# Minibinder design against an Oscillospiraceae ACT domain-containing protein

The target was an ACT domain-containing protein from an Oscillospiraceae bacterium.

Target sequence: MILKQIAIFIENELGRLVEITDFLGENGVNLHALSITDTTDYGILRIVVDDPESVAKLLKKNGFTVSLTDVVVARIEDRPGGLSAVLRVLADAKIAVEYVYPFLSHYEEGAFVVVRTTNAEATKALLETKGFSGFQGAK

Starting binder sequence: SFIRRVFAFAAAVRRIIRREFPDATITINIFRDAKGNDYAMVTAERPGRPPGRPFLPLDSLSEEDREELLRVFRQ

Folding the sequences together gives this model.
Amino acid sequence: MILKQIAIFIENELGRLVEITDFLGENGVNLHALSITDTTDYGILRIVVDDPESVAKLLKKNGFTVSLTDVVVARIEDRPGGLSAVLRVLADAKIAVEYVYPFLSHYEEGAFVVVRTTNAEATKALLETKGFSGFQGAK
Amino acid sequence: SFIRRVFAFAAAVRRIIRREFPDATITINIFRDAKGNDYAMVTAERPGRPPGRPFLPLDSLSEEDREELLRVFRQ
Repeated sequence: MILKQIAIFIENELGRLVEITDFLGENGVNLHALSITDTTDYGILRIVVDDPESVAKLLKKNGFTVSLTDVVVARIEDRPGGLSAVLRVLADAKIAVEYVYPFLSHYEEGAFVVVRTTNAEATKALLETKGFSGFQGAK
Repeated sequence: SFIRRVFAFAAAVRRIIRREFPDATITINIFRDAKGNDYAMVTAERPGRPPGRPFLPLDSLSEEDREELLRVFRQ
């Protein structure tokens, strides 16, 4: 499954993080996944949410710098080796993985990870062929 | 709240890890196990060479610094 991830760029200020937290809470945004990357110059908050287009528009209107990125959500077995199996399939097909991070919570059908590559459609198609696609959305 | 605690943890990780790894890119991933316990996975990558392999920067910390990060995460 391909979803739109929201990336929020943070100008090295703790106050901006608090603003984002308060904004998401006040607007009832449901987070499925969260990853924080910190470089020397700025931070990146990556989130997967319901209705990412609407949430991104609200963030932009409130002065946050955001982008939408295609990511693949892959089902993994909730045991040792589950993630390695997905990554091996992608490596064998010469698909470079830019980053991976897990969903915050487990769903009935298993554990899920967010996978970013430069070609989300090829990644989705490959993983479906190998039986790793199965996310139907959170309710 | 959980999100505020996560951001407090991220600020502490940045402060402590930047002392030893000033140029590294630090990634914090948060997940919850089946029992509902929250975990943070902290990884880092060094710049400048062919893609550096990710490493676990918390393994390089003193016991005192590691305990401080745990204290912040549990608040």

All structures and binding outcomes here were computed from models of the complex, and none was measured.

## Trial 1: Phe7Tyr

Phe7, in the binder's first helix, lay against target Leu17, Thr21, Ile36 and Leu45. Changing it to tyrosine reduced predicted binding relative to the starting design, which was kept. The new ring left those partners and met target Leu14 and Val18 instead. The largely hydrophobic pocket between the target's helix and sheet probably had no good place for the added hydroxyl.

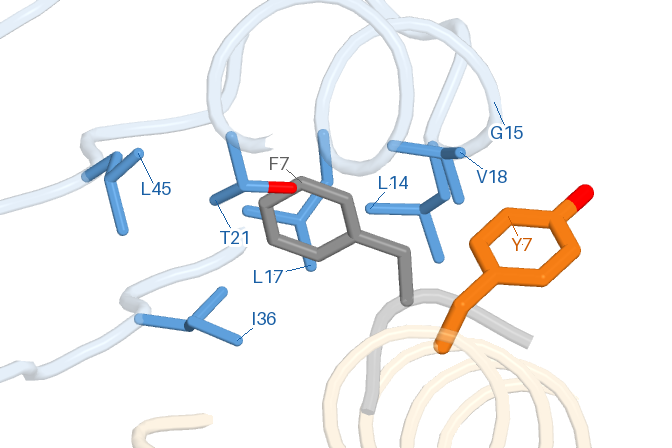
Phe7Tyr near target Leu14, Leu17, Val18, Thr21, Ile36 and Leu45, with the old side chain in gray, the new one in orange and target residues in blue. These views use one predicted model apiece and draw its polar contacts as dashes; the text goes by what most predictions agree on, which may be fewer bonds.

## Trial 2: Asp23Tyr

Binder Asp23, a loop residue, only grazed target Thr40. Tyrosine was predicted to be tolerated, and the starting design remained the best so far. The ring made fuller contact with Thr40, but covering a polar loop residue at the edge of the interface apparently added little.

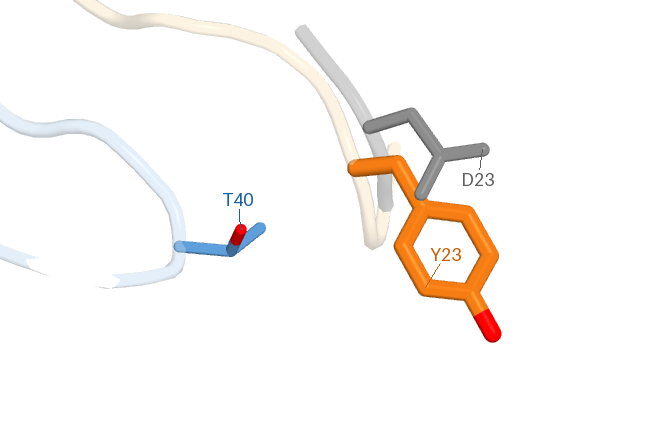
Asp23Tyr beside target Thr40.

## Trial 3: Ala10Ser + Asp23Glu

Ala10, in the binder's first helix, made slight contact with target Ile36, as binder Asp23 did with target Thr40. The double variant was a poorer predicted binder and was dropped. Both contacts stayed marginal, so they do not explain the decline. Serine favors helices less than alanine and puts a hydroxyl near a hydrophobic residue, but its effect could not be separated from the glutamate's.

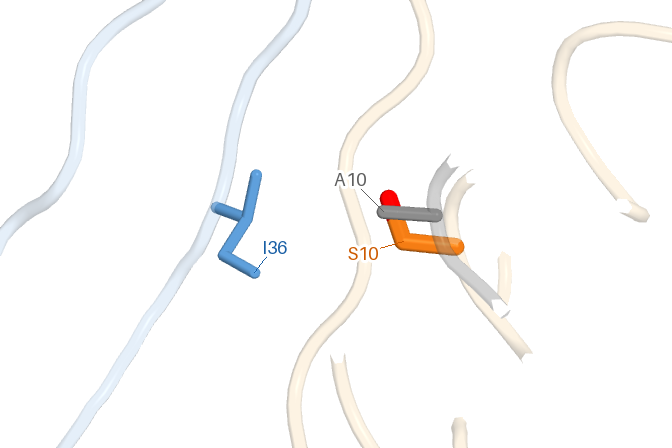
Ala10Ser beside target Ile36.

## Trial 4: Phe31Arg

Phe31, on the binder's first strand, rested against target Pro102. With arginine here, predicted binding was improved, and this became the best design so far. Arg31 still lay against Pro102 and formed no new salt bridge, leaving the gain without a clear cause. The position may be exposed enough to suit a polar side chain better than an aromatic ring.

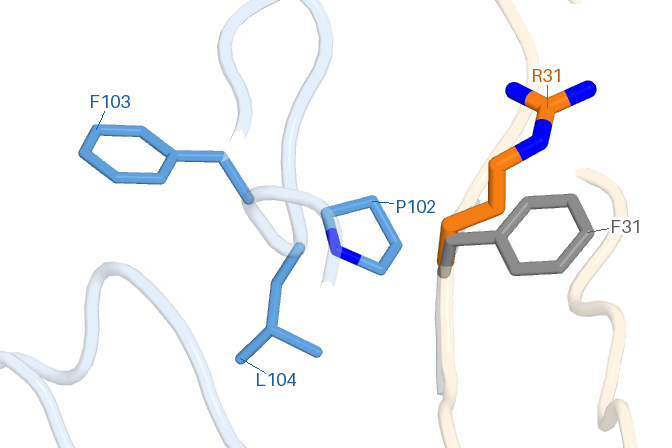
Phe31Arg near target Pro102, Phe103 and Leu104.

## Trial 5: Ile26Gln

Ile26, on the binder's first strand, made a backbone-to-backbone hydrogen bond with target Asp38. Glutamine was predicted to be severely damaging and was rejected. The binder could no longer be placed reliably on the target. Since glutamine can make the same backbone bond, the isoleucine side chain probably mattered indirectly: branched and hydrophobic, it favors a strand and may help hold the binder's fold together.

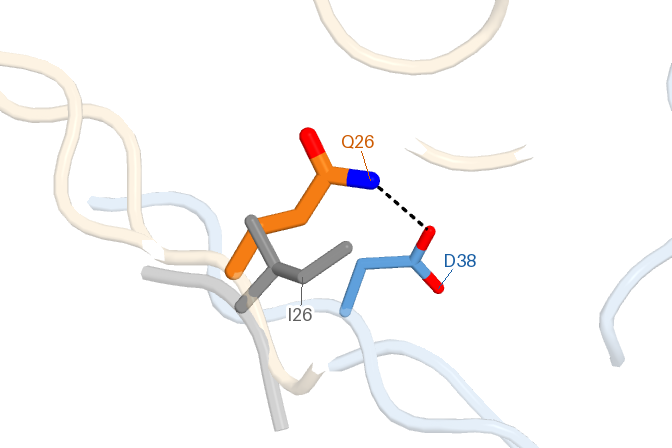
Ile26Gln beside target Asp38.

## Trial 6: Arg14Leu + Asn29Arg

Arg14, in the binder's first helix, formed a salt bridge with target Asp38. Asn29, on its first strand, hydrogen-bonded to target Ser35 and lay against Tyr101 and Pro102. Predicted affinity was far lower with both replaced, and neither substitution was kept. The modelled complex had no dependable arrangement. Leucine cannot pair with an acid, and arginine may be too long for the asparagine's site, so either or both could have been responsible.

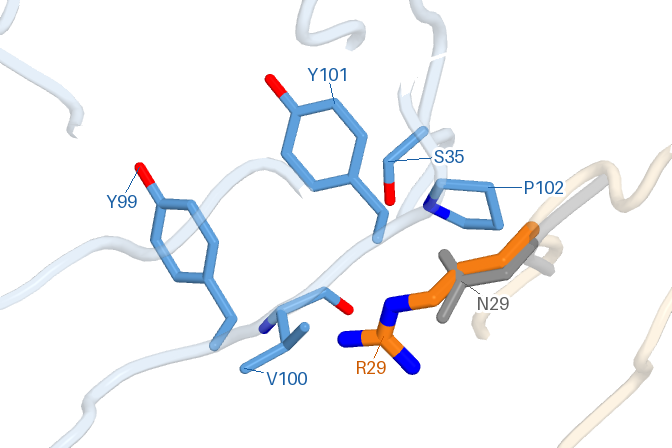
Asn29Arg near target Ser35, Tyr101 and Pro102.

## Trial 7: Arg31Ile

Binder Arg31 sat against target Pro102. Isoleucine gave a poorer predicted binder, so arginine stayed. Ile31 also reached Pro102, but nearby binder Ala34 lost its contact with target His106. Both phenylalanine and isoleucine had now fared worse than arginine, suggesting that hydrophobic bulk was unhelpful here.

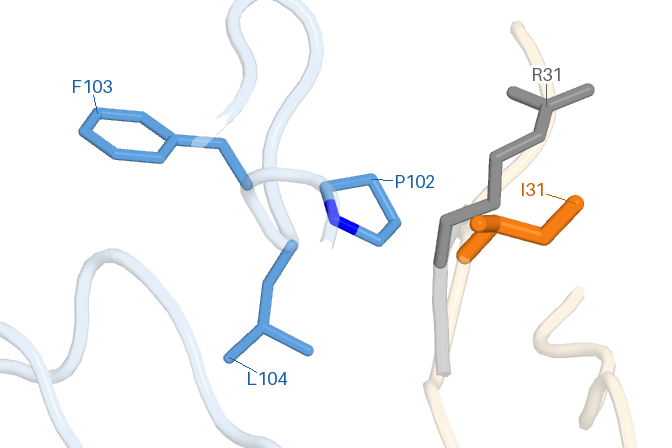
Arg31Ile near target Pro102, Phe103 and Leu104.

## Trial 8: Ile28Ala

Ile28, on the binder's first strand, paired through its backbone with target Ile36. Predicted binding was sharply reduced with alanine, and the substitution was discarded. No trustworthy binding position emerged. As at position 26, a branched hydrophobic side chain probably supported the pairing strand, whereas alanine favors strands less and could leave a cavity.

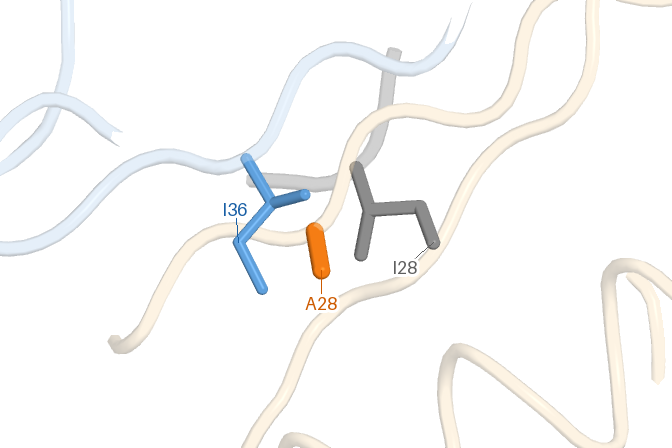
Ile28Ala beside target Ile36.

## Trial 9: Ile3Leu

Ile3, near the start of the binder's first helix, contacted target Thr21 and Leu31. Leucine was predicted to be advantageous and joined Arg31 in the best design so far. In this model it lay against Leu24 in the target's helix instead. Leucine branches farther from the backbone and suits helices better, which may have let it settle more easily into this hydrophobic patch. The earlier contacts returned in several later models, so the shift was not fixed.

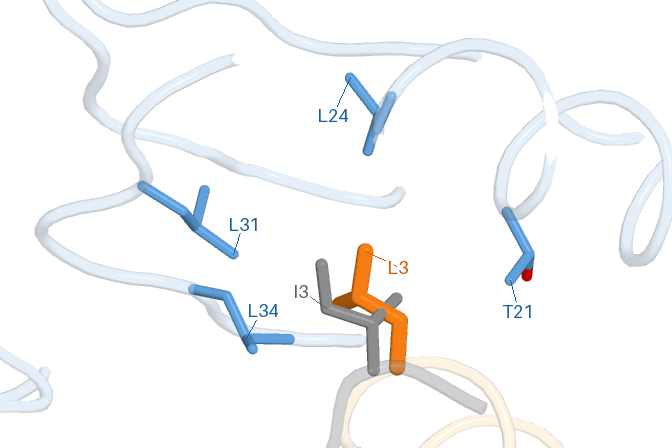
Ile3Leu among target Thr21, Leu24, Leu31 and Leu34.

## Trial 10: Ile26Arg

Binder Ile26 was hydrogen-bonded to target Asp38, backbone to backbone. With arginine, predicted affinity was much lower, and isoleucine was retained. Arg26 kept the backbone bond and added side-chain contact and a salt bridge with Asp38, while binder Arg18 lost its hold on target Asp38 and Thr40. The arginines may have competed for one acid, but the similar result with glutamine points more toward the loss of isoleucine's structural support.

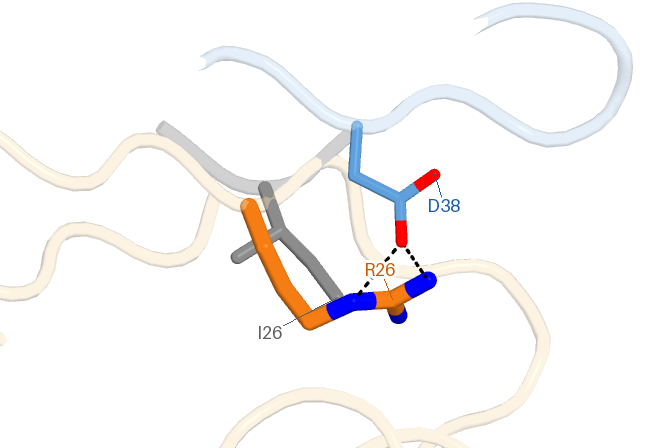
Ile26Arg beside target Asp38.

## Trial 11: Ala10Lys

Binder Ala10 only brushed target Ile36. Lysine reduced predicted binding and was not carried forward. It nevertheless lay along Ile36, hydrogen-bonded to target Asn12 and formed a salt bridge with Asp38, while binder Leu3 regained target Thr21 and Leu31. These contacts do not account for the outcome. Possibly they failed to repay the cost of confining a long, charged side chain near binder Arg14 and Arg18.

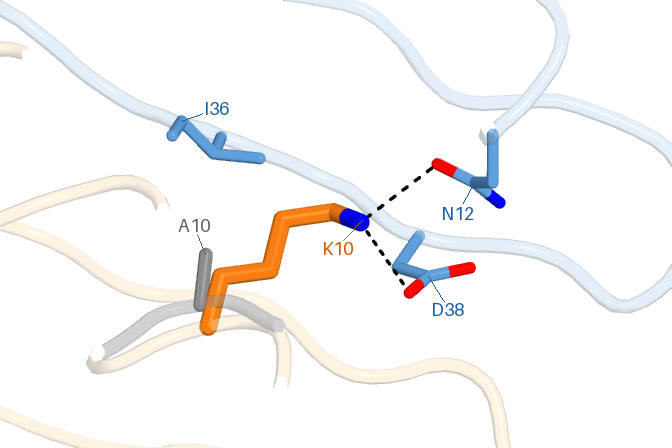
Ala10Lys near target Asn12, Ile36 and Asp38.

## Trial 12: Arg31Gly + Pro54Val

Binder Arg31 contacted target Pro102, while Pro54, in a binder loop, had no consistent target partner. Predicted binding was essentially unchanged, and the pair was not adopted. Gly31 only skimmed target Pro102 and Leu104, and Val54 made no lasting contact. Binder Asn29 lost Pro102, binder Arg32 traded its backbone bond with Leu104 for packing against it, and binder Leu3 picked up target Thr21 and Leu31. Arginine at position 31 seemed dispensable, although the two substitutions could have offset each other.

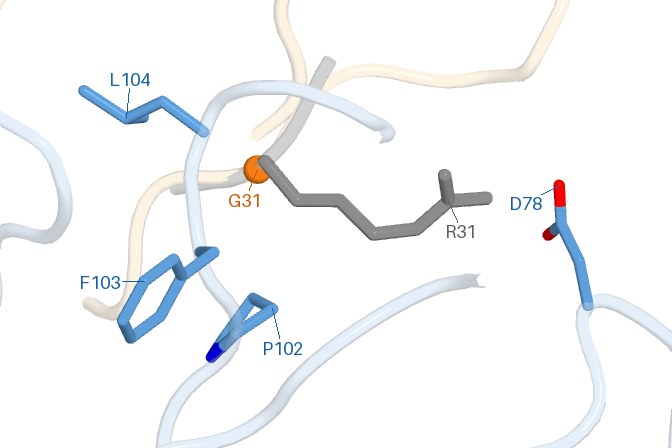
Arg31Gly near target Asp78, Pro102, Phe103 and Leu104.

## Trial 13: Arg18Asn

Arg18, in the binder's first helix, held target Asp38 through a salt bridge and a hydrogen bond to its backbone, and also touched Thr40. Asparagine was predicted to be tolerated, leaving the best design so far as it was. Asn18 had no stable contact with the target, but binder Arg14 kept its salt bridge and took over bonding to the Asp38 backbone, which may have compensated. Binder Leu3 also reached target Thr21 and Leu31. The loss of Arg18's contacts was therefore unlikely to explain trial 10 by itself.

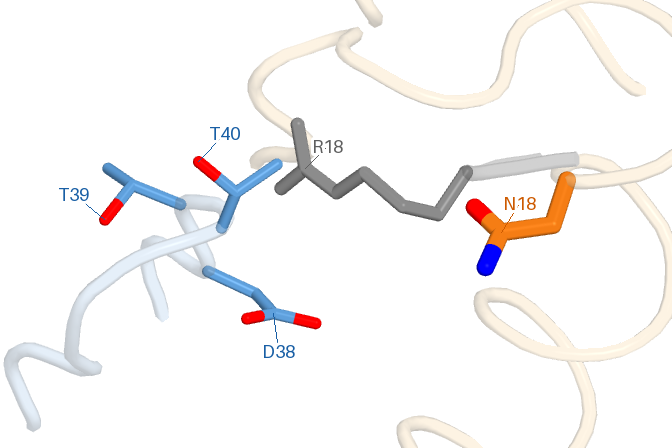
Arg18Asn near target Asp38, Thr39 and Thr40.

## Trial 14: Arg14Lys + Ala34Ser

Binder Arg14 lay against target Asn12 and Asp38, forming a salt bridge with the latter. Ala34, in a binder loop, touched target His106. The combination was a poorer predicted binder and was set aside. Lys14 preserved the salt bridge and hydrogen-bonded to Asn12, Ser34 lost steady contact with the target, and binder Leu3 again met target Thr21 and Leu31. Arginine's broad, flat head may suit Asp38 better than lysine's amine, but neither substitution was tested alone.

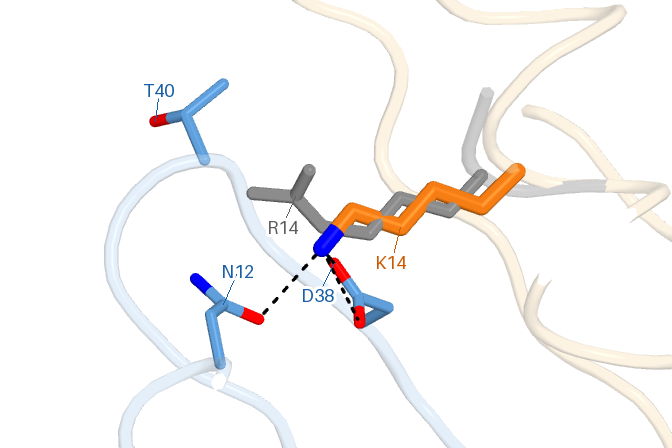
Arg14Lys near target Asn12, Asp38 and Thr40.

## Trial 15: Arg31Gly + Ala34Ser

Binder Arg31 rested on target Pro102, and binder Ala34 on target His106. Predicted binding was improved, and both substitutions joined Leu3 in the best design so far. Gly31 lightly touched target Pro102 and Leu104, and Ser34 grazed target Asp78 and His106. Binder Leu3 gained target Thr21, while binder Asn29 lost Pro102 and binder Arg32 lost its backbone bond to Leu104.

These contacts offer no clear explanation. Each substitution had appeared with a different partner without a gain, so neither can be credited alone. Together they may have let the end of the strand and the following loop sit more comfortably.

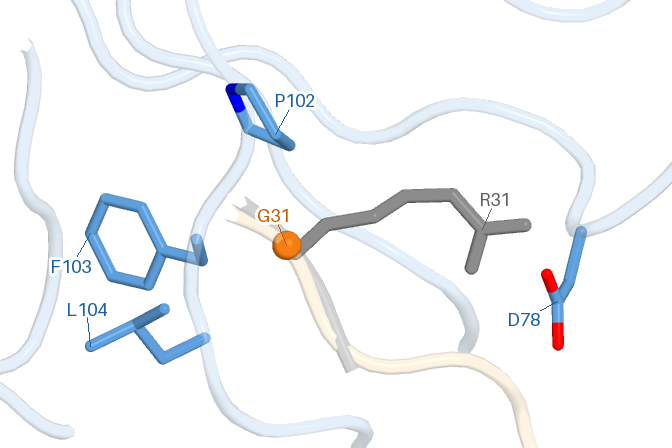
Arg31Gly near target Asp78, Pro102, Phe103 and Leu104.

## Trial 16: Ser60Pro

Ser60 lay in a binder loop with no regular target contact. Proline was predicted to be damaging, and serine was kept. Pro60 also stayed clear of the target, though binder Arg14 lost contact with target Asn12. The effect was presumably indirect, perhaps because proline restricted the loop's backbone and disturbed the fold.

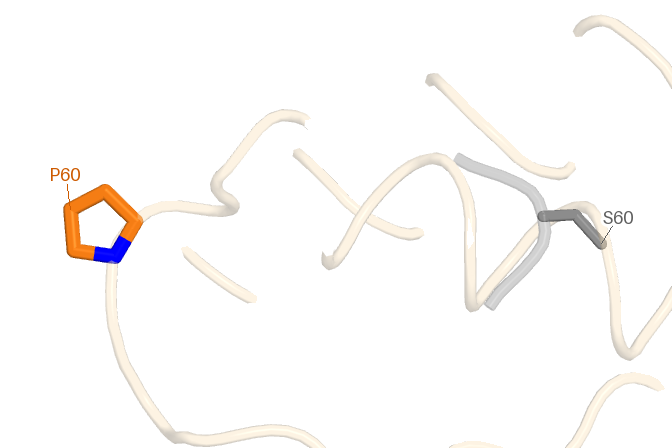
Ser60Pro, with the old binder laid onto the new pose and no target residue close enough to draw.

## Trial 17: Ala10Phe + Arg14Gln

Binder Ala10 lay just within reach of target Ile36, while binder Arg14 contacted target Asn12 and formed a salt bridge with Asp38. Predicted affinity was lower, and the pair was rejected. Phe10 pressed against target Leu17, Ile36 and Asp38, while Gln14 made only a hydrogen bond to Asp38. Losing the charge pair, crowding the site with a ring, or both could explain the decline.

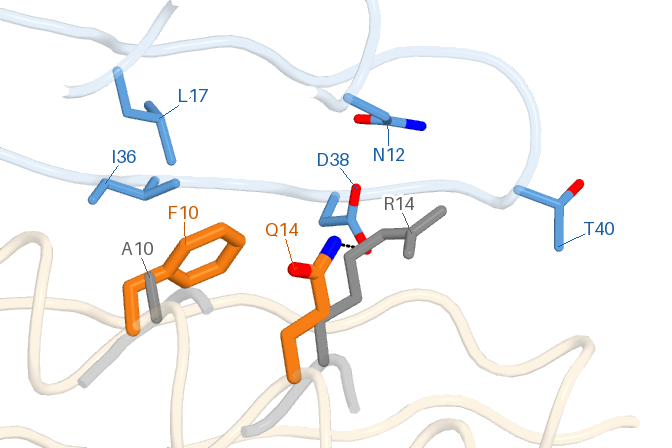
Ala10Phe + Arg14Gln near target Asn12, Leu17, Ile36, Asp38 and Thr40.

## The final design

The best design overall came from trial 15 and differed from the start by Ile3Leu + Phe31Gly + Ala34Ser. It was a far better predicted binder than the starting design, and its interface was modelled with confidence.

Final binder sequence: SFLRRVFAFAAAVRRIIRREFPDATITINIGRDSKGNDYAMVTAERPGRPPGRPFLPLDSLSEEDREELLRVFRQ

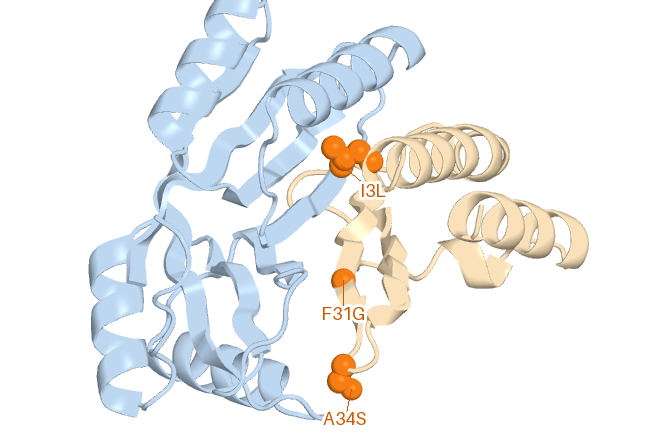
The final complex, with the target in pale blue, the binder in pale orange and side chains that differ from the start as orange spheres.

## What the target wants from a binder

The predictions favor a helix with a hydrophobic face. Binder Leu3 covered target Thr21, Leu24 and Leu31, and binder Phe7 sat among target Leu17, Thr21, Ile36 and Leu45. Leucine was preferred to isoleucine at position 3, and phenylalanine to tyrosine at position 7. Alanine appears the safest choice at position 10.

They also favor a strand that pairs with the target's sheet at Ile36 and Asp38, with isoleucine at binder positions 26 and 28. Polar replacements at 26 and truncation at 28 caused large predicted losses. Along this strand, binder Thr27 and Asn29 hydrogen-bonded to target Thr37 and Ser35, while binder Ile30 and Arg32 contacted target Leu104, though none was varied alone.

Near target Asp38, arginine at binder position 14 appears worth keeping: every variant lacking it fared worse, although each carried a second substitution. Binder Arg18 was replaceable, and extra positive residues at 10 or 26 lowered predicted affinity despite forming salt bridges. Binder Arg4 paired with target Asp22 but went untested.

Beside target Pro102 and His106, the predictions favor glycine at binder position 31 together with serine at 34. They disfavor hydrophobic bulk at 31 and, away from the interface, proline at 60.